# Recognition of a YqcC-like domain by a minibinder

The target is a YqcC-like domain-containing protein from Vibrionaceae, and the sequence shown may be a single domain of it. The site combines helices and loops, which an 80-residue minibinder meets mainly with its β-strands.

Target sequence: MSKHEKTGALILALKEAMEKHGHWEKEPPSAQALASVEPFAVDTLSCAQWLQWIFIPKMAFLVEHQQPLPTSFAISPYIEEAMKGLDGHSDITRASQDLDTLFTP

Starting binder: MKKYHLHFSSPVEPNFRYFIPGVTEDNVDEVRRRIREIFELDREFGKLRIALVNVETGEVIVGEASSAEEVIAVVEEALR

Here is the predicted structure of the unmutated complex.
Amino acid sequence: MSKHEKTGALILALKEAMEKHGHWEKEPPSAQALASVEPFAVDTLSCAQWLQWIFIPKMAFLVEHQQPLPTSFAISPYIEEAMKGLDGHSDITRASQDLDTLFTP
Amino acid sequence: MKKYHLHFSSPVEPNFRYFIPGVTEDNVDEVRRRIREIFELDREFGKLRIALVNVETGEVIVGEASSAEEVIAVVEEALR
């Protein structure tokens, strides 16, 4: 499988884990919140909101349109910490670790 | 003691994201090493955005840094 195909599968698995455990909102945050320039939109969004409204859509777009993927990132430590104690924490952390493994040099 | 979470992103590679939890006086040597490693991953673009979040108060210190040493200085000042 190509890196784009692997990424698409992993993004879908992350989305499905979030939906399964009730971390998928129907209504988006405000446009101002979504326009944050800070890491993880930490000043305006929760971790779950950042994943749903920023990270997953951006990665899905890159996969769908065959655009260059990021060279590296590591998001699972943030997810592990920020979603600690929430329903589905282990499933969501594992899905994000699989992404980190693909994107860790 | 004071405890922070340190968040990174690249203004040039928008999905370049890293996170160092639980930054304190007790682990600052390891935190320095991690900051330097992160800058090596994005060194060609020269800058990272940072957010340092106080775990107890929620205070957010934001900025841009062109070197690991600039981030380390922000962290060490916050820990004083």
């Amino acid at each position: 499988m190509s890196k784009h195909e692997k990424t698409g599968a992993l993004i879908l698995a992350l989305k499905e884990a979030m939906e399964k455990h009730g971390h998928w909102e129907k209504e988006p945050p405000s446009a101002q919140a979504l326009a944050s320039v800070e890491p993880f939109a930490v000043d305006t969004l929760s971790c779950a909101q950042w994943l749903q409204w920023i990270f997953i859509p951006k990665m899905a777009f890159l996969v769908e349109h065959q655009q260059p993927l990021p060279t590296s990132f590591a998001i699972s430590p943030y997810i592990e910490e920020a979603m600690k104690g929430l329903d589905g924490h282990s499933d969501i952390t594992r899905a994000s670790q699989d992404l980190d493994t693909l994107f860790t040099p | 003691m004071k405890k922070y979470h340190l968040h990174f992103s690249s203004p040039v590679e928008p999905n370049f994201r890293y996170f160092i939890p639980g930054v304190t006086e007790d682990n600052v040597d390891e935190v320095r090493r991690r900051i330097r490693e992160i800058f090596e991953l994005d060194r060609e673009f020269g800058k990272l955005r940072i957010a340092l979040v106080n775990v107890e108060t929620g205070e957010v210190i934001v900025g841009e840094a062109s070197s690991a040493e600039e981030v380390i200085a922000v962290v060490e000042e916050a820990l004083r």

Every structure here is computed, and every effect rests on a calculated assessment of the interface, not on a measurement. Each mutant is made from, and compared with, the current lead, the best design up to that point. Residues belong to the binder unless marked as the target's.

## Helix 1 and the strands

The binder with L41T should bind less avidly than the current lead, here the starting design. L41, in helix 1, rests against target P105, which the shorter, more polar threonine hardly reaches. The lost hydrophobic contact is the likely cost.

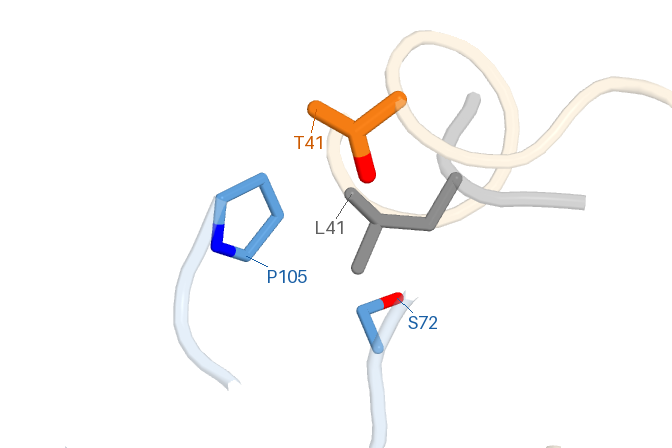
L41T beside target S72 and P105, with the old side chain gray, the new one orange and target residues blue. The close-ups each come from a single predicted structure, whose polar contacts are dashed; only those that persist from model to model count as bonds in the text.

Should the binder carry I50R, its predicted affinity falls sharply. I50, in strand 3, only grazes target E38 and P39, yet the mutant cannot be placed reliably on the target. Such slight contacts do not explain the loss; the charge may disturb the binder's own fold.

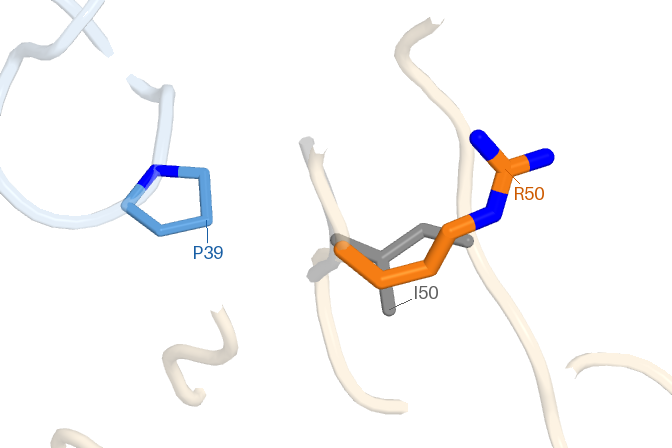
I50R beside target P39.

The change F19W makes the modelled hold on the target much looser. F19, in strand 2, lies against target P77, Y78 and E81, whereas the tryptophan mutant finds no dependable binding arrangement. The larger ring may not fit against this helix.

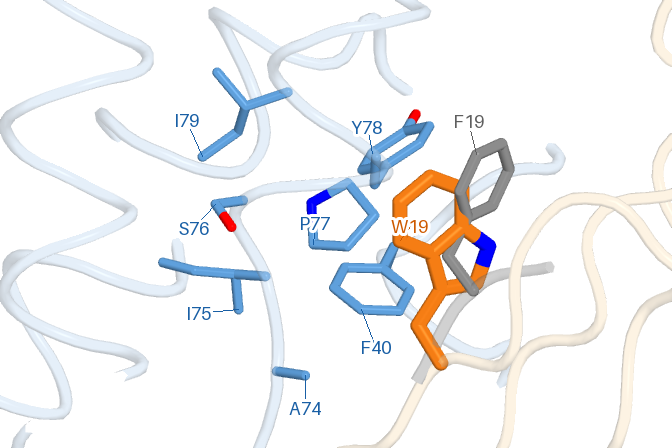
F19W with target F40, A74, P77 and Y78.

Should S9M be made, recognition is expected to deteriorate severely. S9, in strand 1, touches target P39; with methionine, the geometry of the complex becomes uncertain. A hydrophobic replacement for the hydroxyl may suit this spot poorly. The starting design remains the current lead.

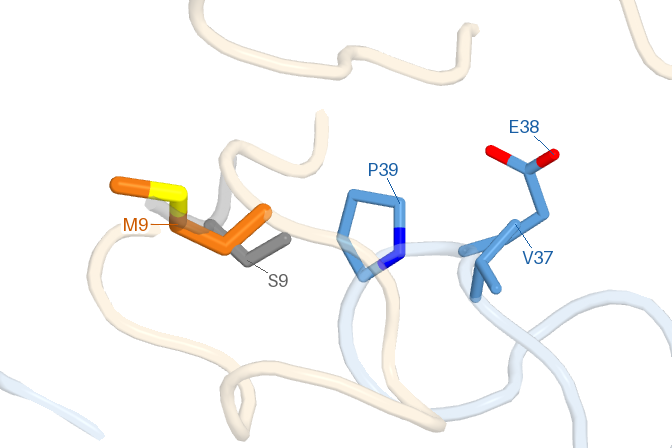
S9M laid onto the earlier design's pose, near target V37, E38 and P39.

## Around the target's loop from V37 to D43

The predicted binding outcome for V60R is a gain, and this mutant becomes the current lead. V60, in strand 4, has no lasting contact with the target. Arginine reaches target E38 and D43 and forms a salt bridge with the former, so charge complementarity is a plausible cause. Elsewhere, E44 gains a hydrogen bond to target T71, and R49 trades its contact with target P39 for a hydrogen bond to the backbone of target V37.

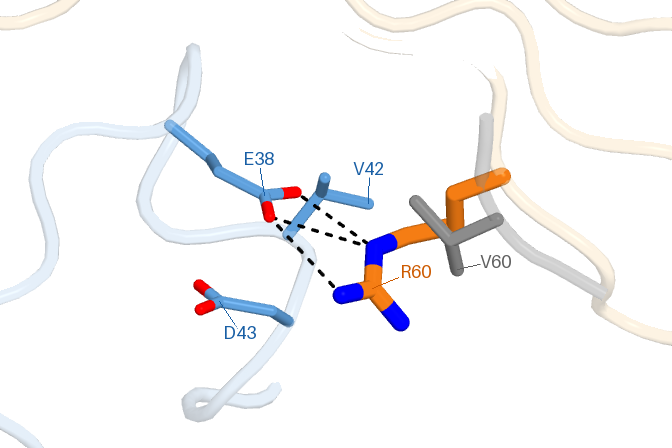
V60R with target E38, V42 and D43.

The binder with R17H is predicted to bind more avidly than the current lead, and the change is kept alongside V60R. R17, in strand 2, shares a backbone hydrogen bond with target A74. Histidine preserves it, nestles against target P39, F40 and W50, and adds a hydrogen bond to the backbone of target F40. A compact polar ring seems well matched to these ring-shaped neighbours. Y18 and R49 also gain packing, while N15 loses a backbone hydrogen bond with target F40, and F16 leaves target F40 and W50.

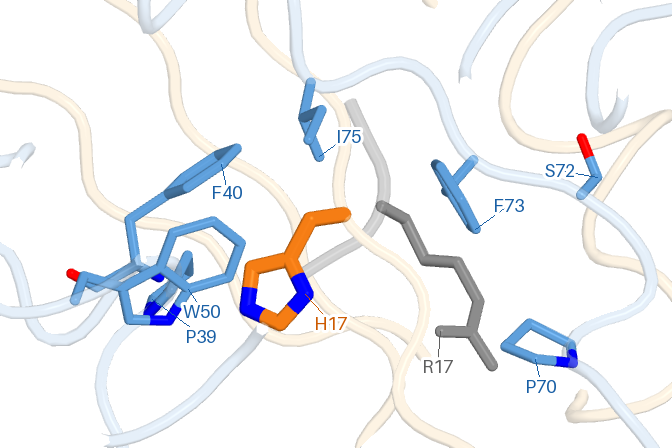
R17H with target P39, F40, W50 and nearby residues.

## Strands 1 and 2

Should the binder carry S9F, its computed affinity falls. Phenylalanine meets target P39 as serine does, but R49 loses its contact with that proline. The added hydrophobic bulk finds no new partner.

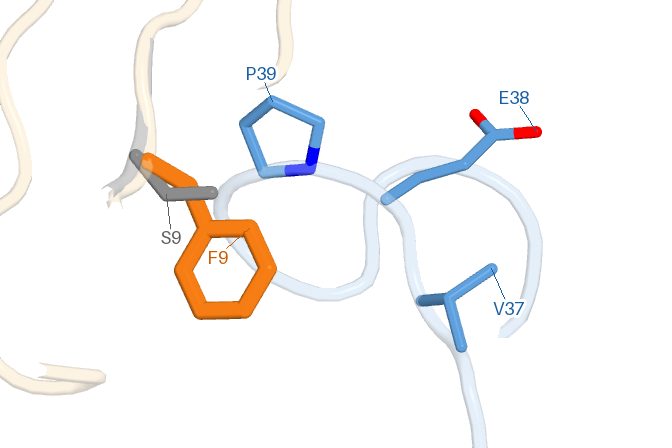
S9F with target V37, E38 and P39.

With F19I, the predicted hold is far looser. In the current lead, F19 touches target F40 as well as target P77, Y78 and E81; the isoleucine mutant has no trustworthy placement. This lead appears to depend on the broad aromatic contact.

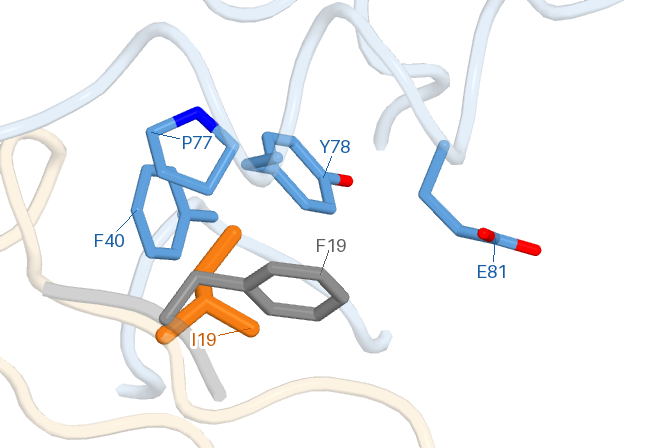
F19I laid onto the earlier design's pose, with target F40, P77, Y78 and E81.

Should H7I be made, modelled recognition deteriorates greatly. H7, in strand 1, spans target P39, F40, V42 and Y78. Isoleucine retains the three loop contacts but loses the tyrosine, suggesting that the histidine ring matters as a bridge between the target's loop and helix.

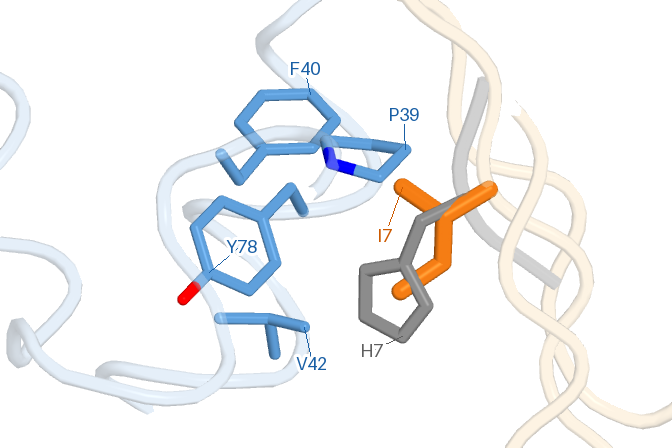
H7I with target P39, F40, V42 and Y78.

Against the current lead, the computed outcome for F19V is a large loss. Without the ring that covers target F40, P77, Y78 and E81, no well-defined complex emerges. Valine, smaller still than isoleucine, probably covers too little of that surface.

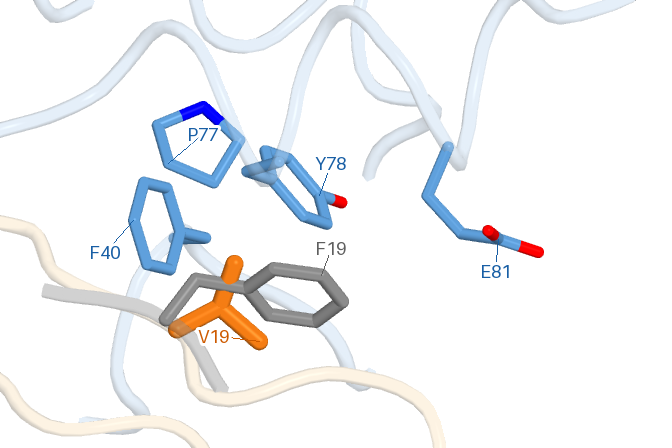
F19V laid onto the earlier design's pose, near target F40, P77, Y78 and E81.

The binder with H17P is expected to bind far less avidly. Proline still sits against target P39, F40 and W50, but the hydrogen bonds to target F40 and A74 both disappear. Its lack of a backbone NH and of a polar side chain is the likely reason. Y18 and A51 also lose packing, and new contacts from N15 and F16 do not compensate.

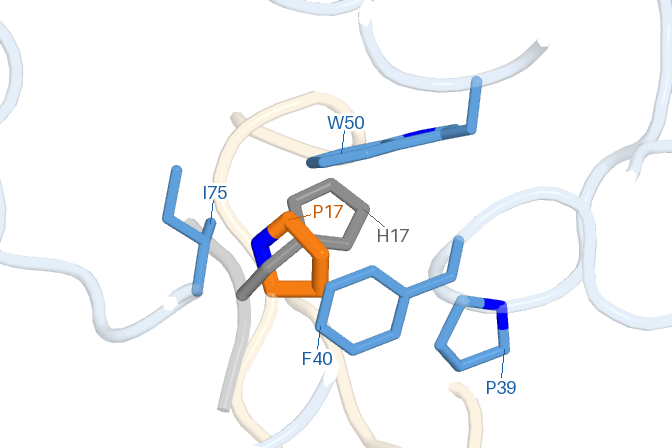
H17P with target P39, F40, W50 and I75.

Should the binder carry S9R, its predicted affinity holds about steady, and the change is not kept. Arginine retains the contact with target P39 and adds target E38, while R49 lets go of the proline. Since arginine is large, the losses with methionine and phenylalanine may reflect their hydrophobic character more than their size.

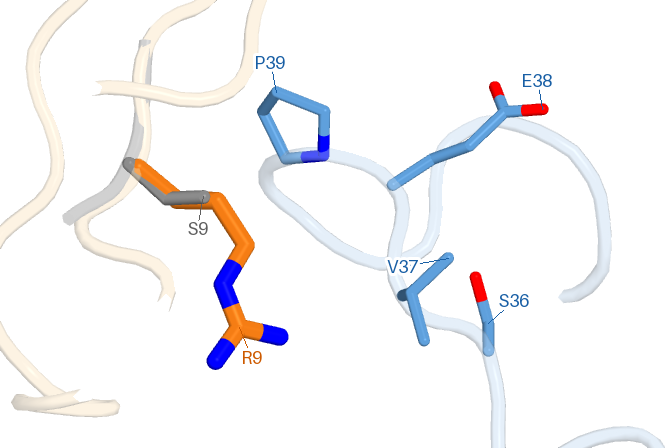
S9R with target S36, V37, E38 and P39.

The change H7M loosens the modelled hold. Like isoleucine, methionine keeps target P39, F40 and V42 but misses target Y78, again pointing to the value of that contact. The salt bridge to target E38 also passes from R60 to R49, which leaves target V37, and N15 gains target K58. Why this loss is milder than with isoleucine is unclear.

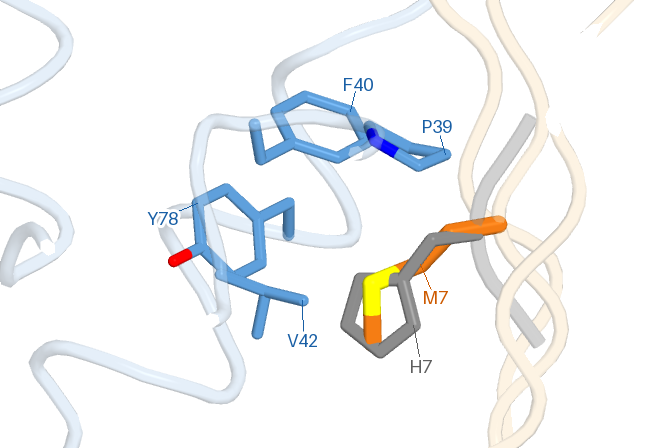
H7M with target P39, F40, V42 and Y78.

## The target's last residue and its helices

Should L41F be made, recognition is predicted to continue essentially unaltered, so leucine stays. Both side chains lean on target P105. Taken with the threonine mutant, this suggests that a hydrophobic group long enough to reach the proline is sufficient.

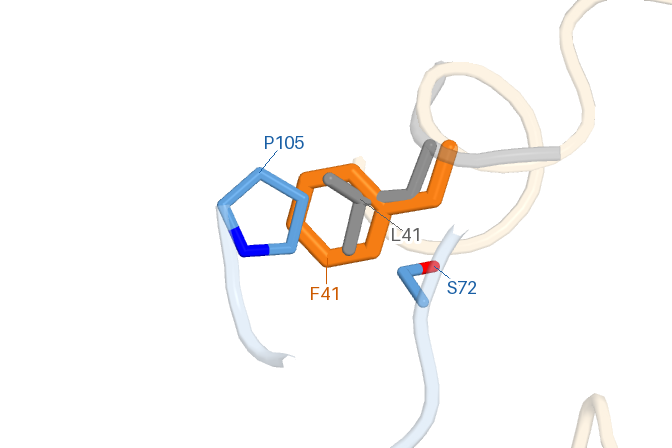
L41F beside target S72 and P105.

The computed binding outcome for N15L is a gain, and the mutant becomes the current lead. N15, in a loop, only brushes target K58 and P70. Leucine settles against both and against target F55 and M59, while E13 gains contact with target T71. Covering this largely nonpolar patch probably supplies the benefit.

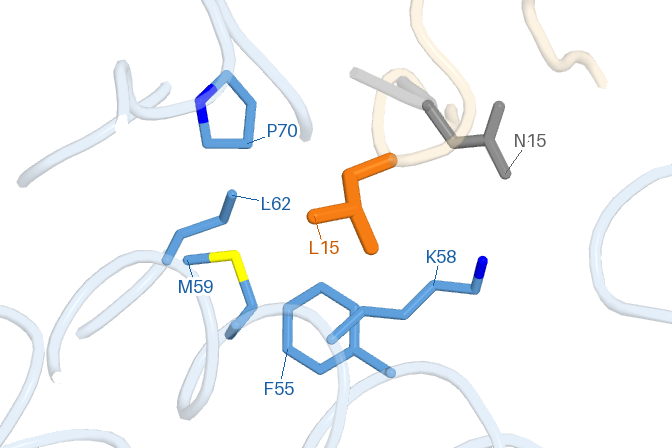
N15L with target F55, K58, M59, L62 and P70.

The binder with F19I, now made alongside L15, is predicted to bind about as avidly as the current lead, and F19 is retained. Isoleucine keeps target P77 and Y78 but gives up target F40 and E81, and H7 loses target V42. Only N15L separates this mutant from the earlier F19I mutant with its large loss, so the extra anchorage from leucine may make the ring less critical.

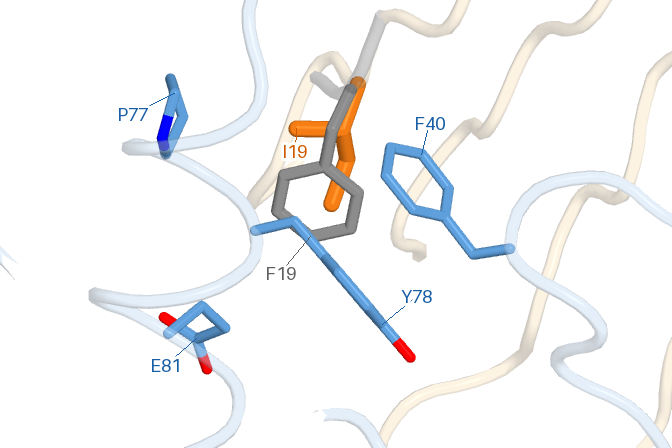
F19I with target F40, P77, Y78 and E81.

## The interface as a whole

The best design carries V60R, R17H and N15L. It is predicted to bind far better than the start, with a confidently modelled interface.

Final binder: MKKYHLHFSSPVEPLFHYFIPGVTEDNVDEVRRRIREIFELDREFGKLRIALVNVETGERIVGEASSAEEVIAVVEEALR

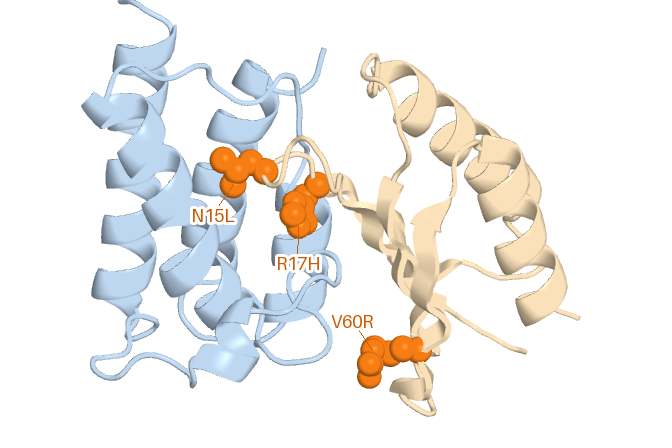
The whole final complex, with the target pale blue, the binder pale orange and side chains that differ from the start as orange spheres.

The predictions favor a binder that holds the target's loop around P39 and F40 with two histidines. H7 links that loop to target Y78, while H17 combines ring packing with hydrogen bonds to the backbone of target F40 and A74. They also favor a long, positive side chain at position 60 for target E38 and D43, leucine at 15 for the patch around target F55 and M59, and leucine or phenylalanine at 41. Phenylalanine is the safest choice at 19, where isoleucine is tolerated only with L15 present, and serine or arginine serves at 9.

They disfavor proline at 17, isoleucine or methionine at 7, methionine or phenylalanine at 9, threonine at 41 and arginine at 50. Tryptophan and valine at 19, both tried without L15, also fare badly, although tolerance at that position appears to depend on how well the rest of the interface is anchored.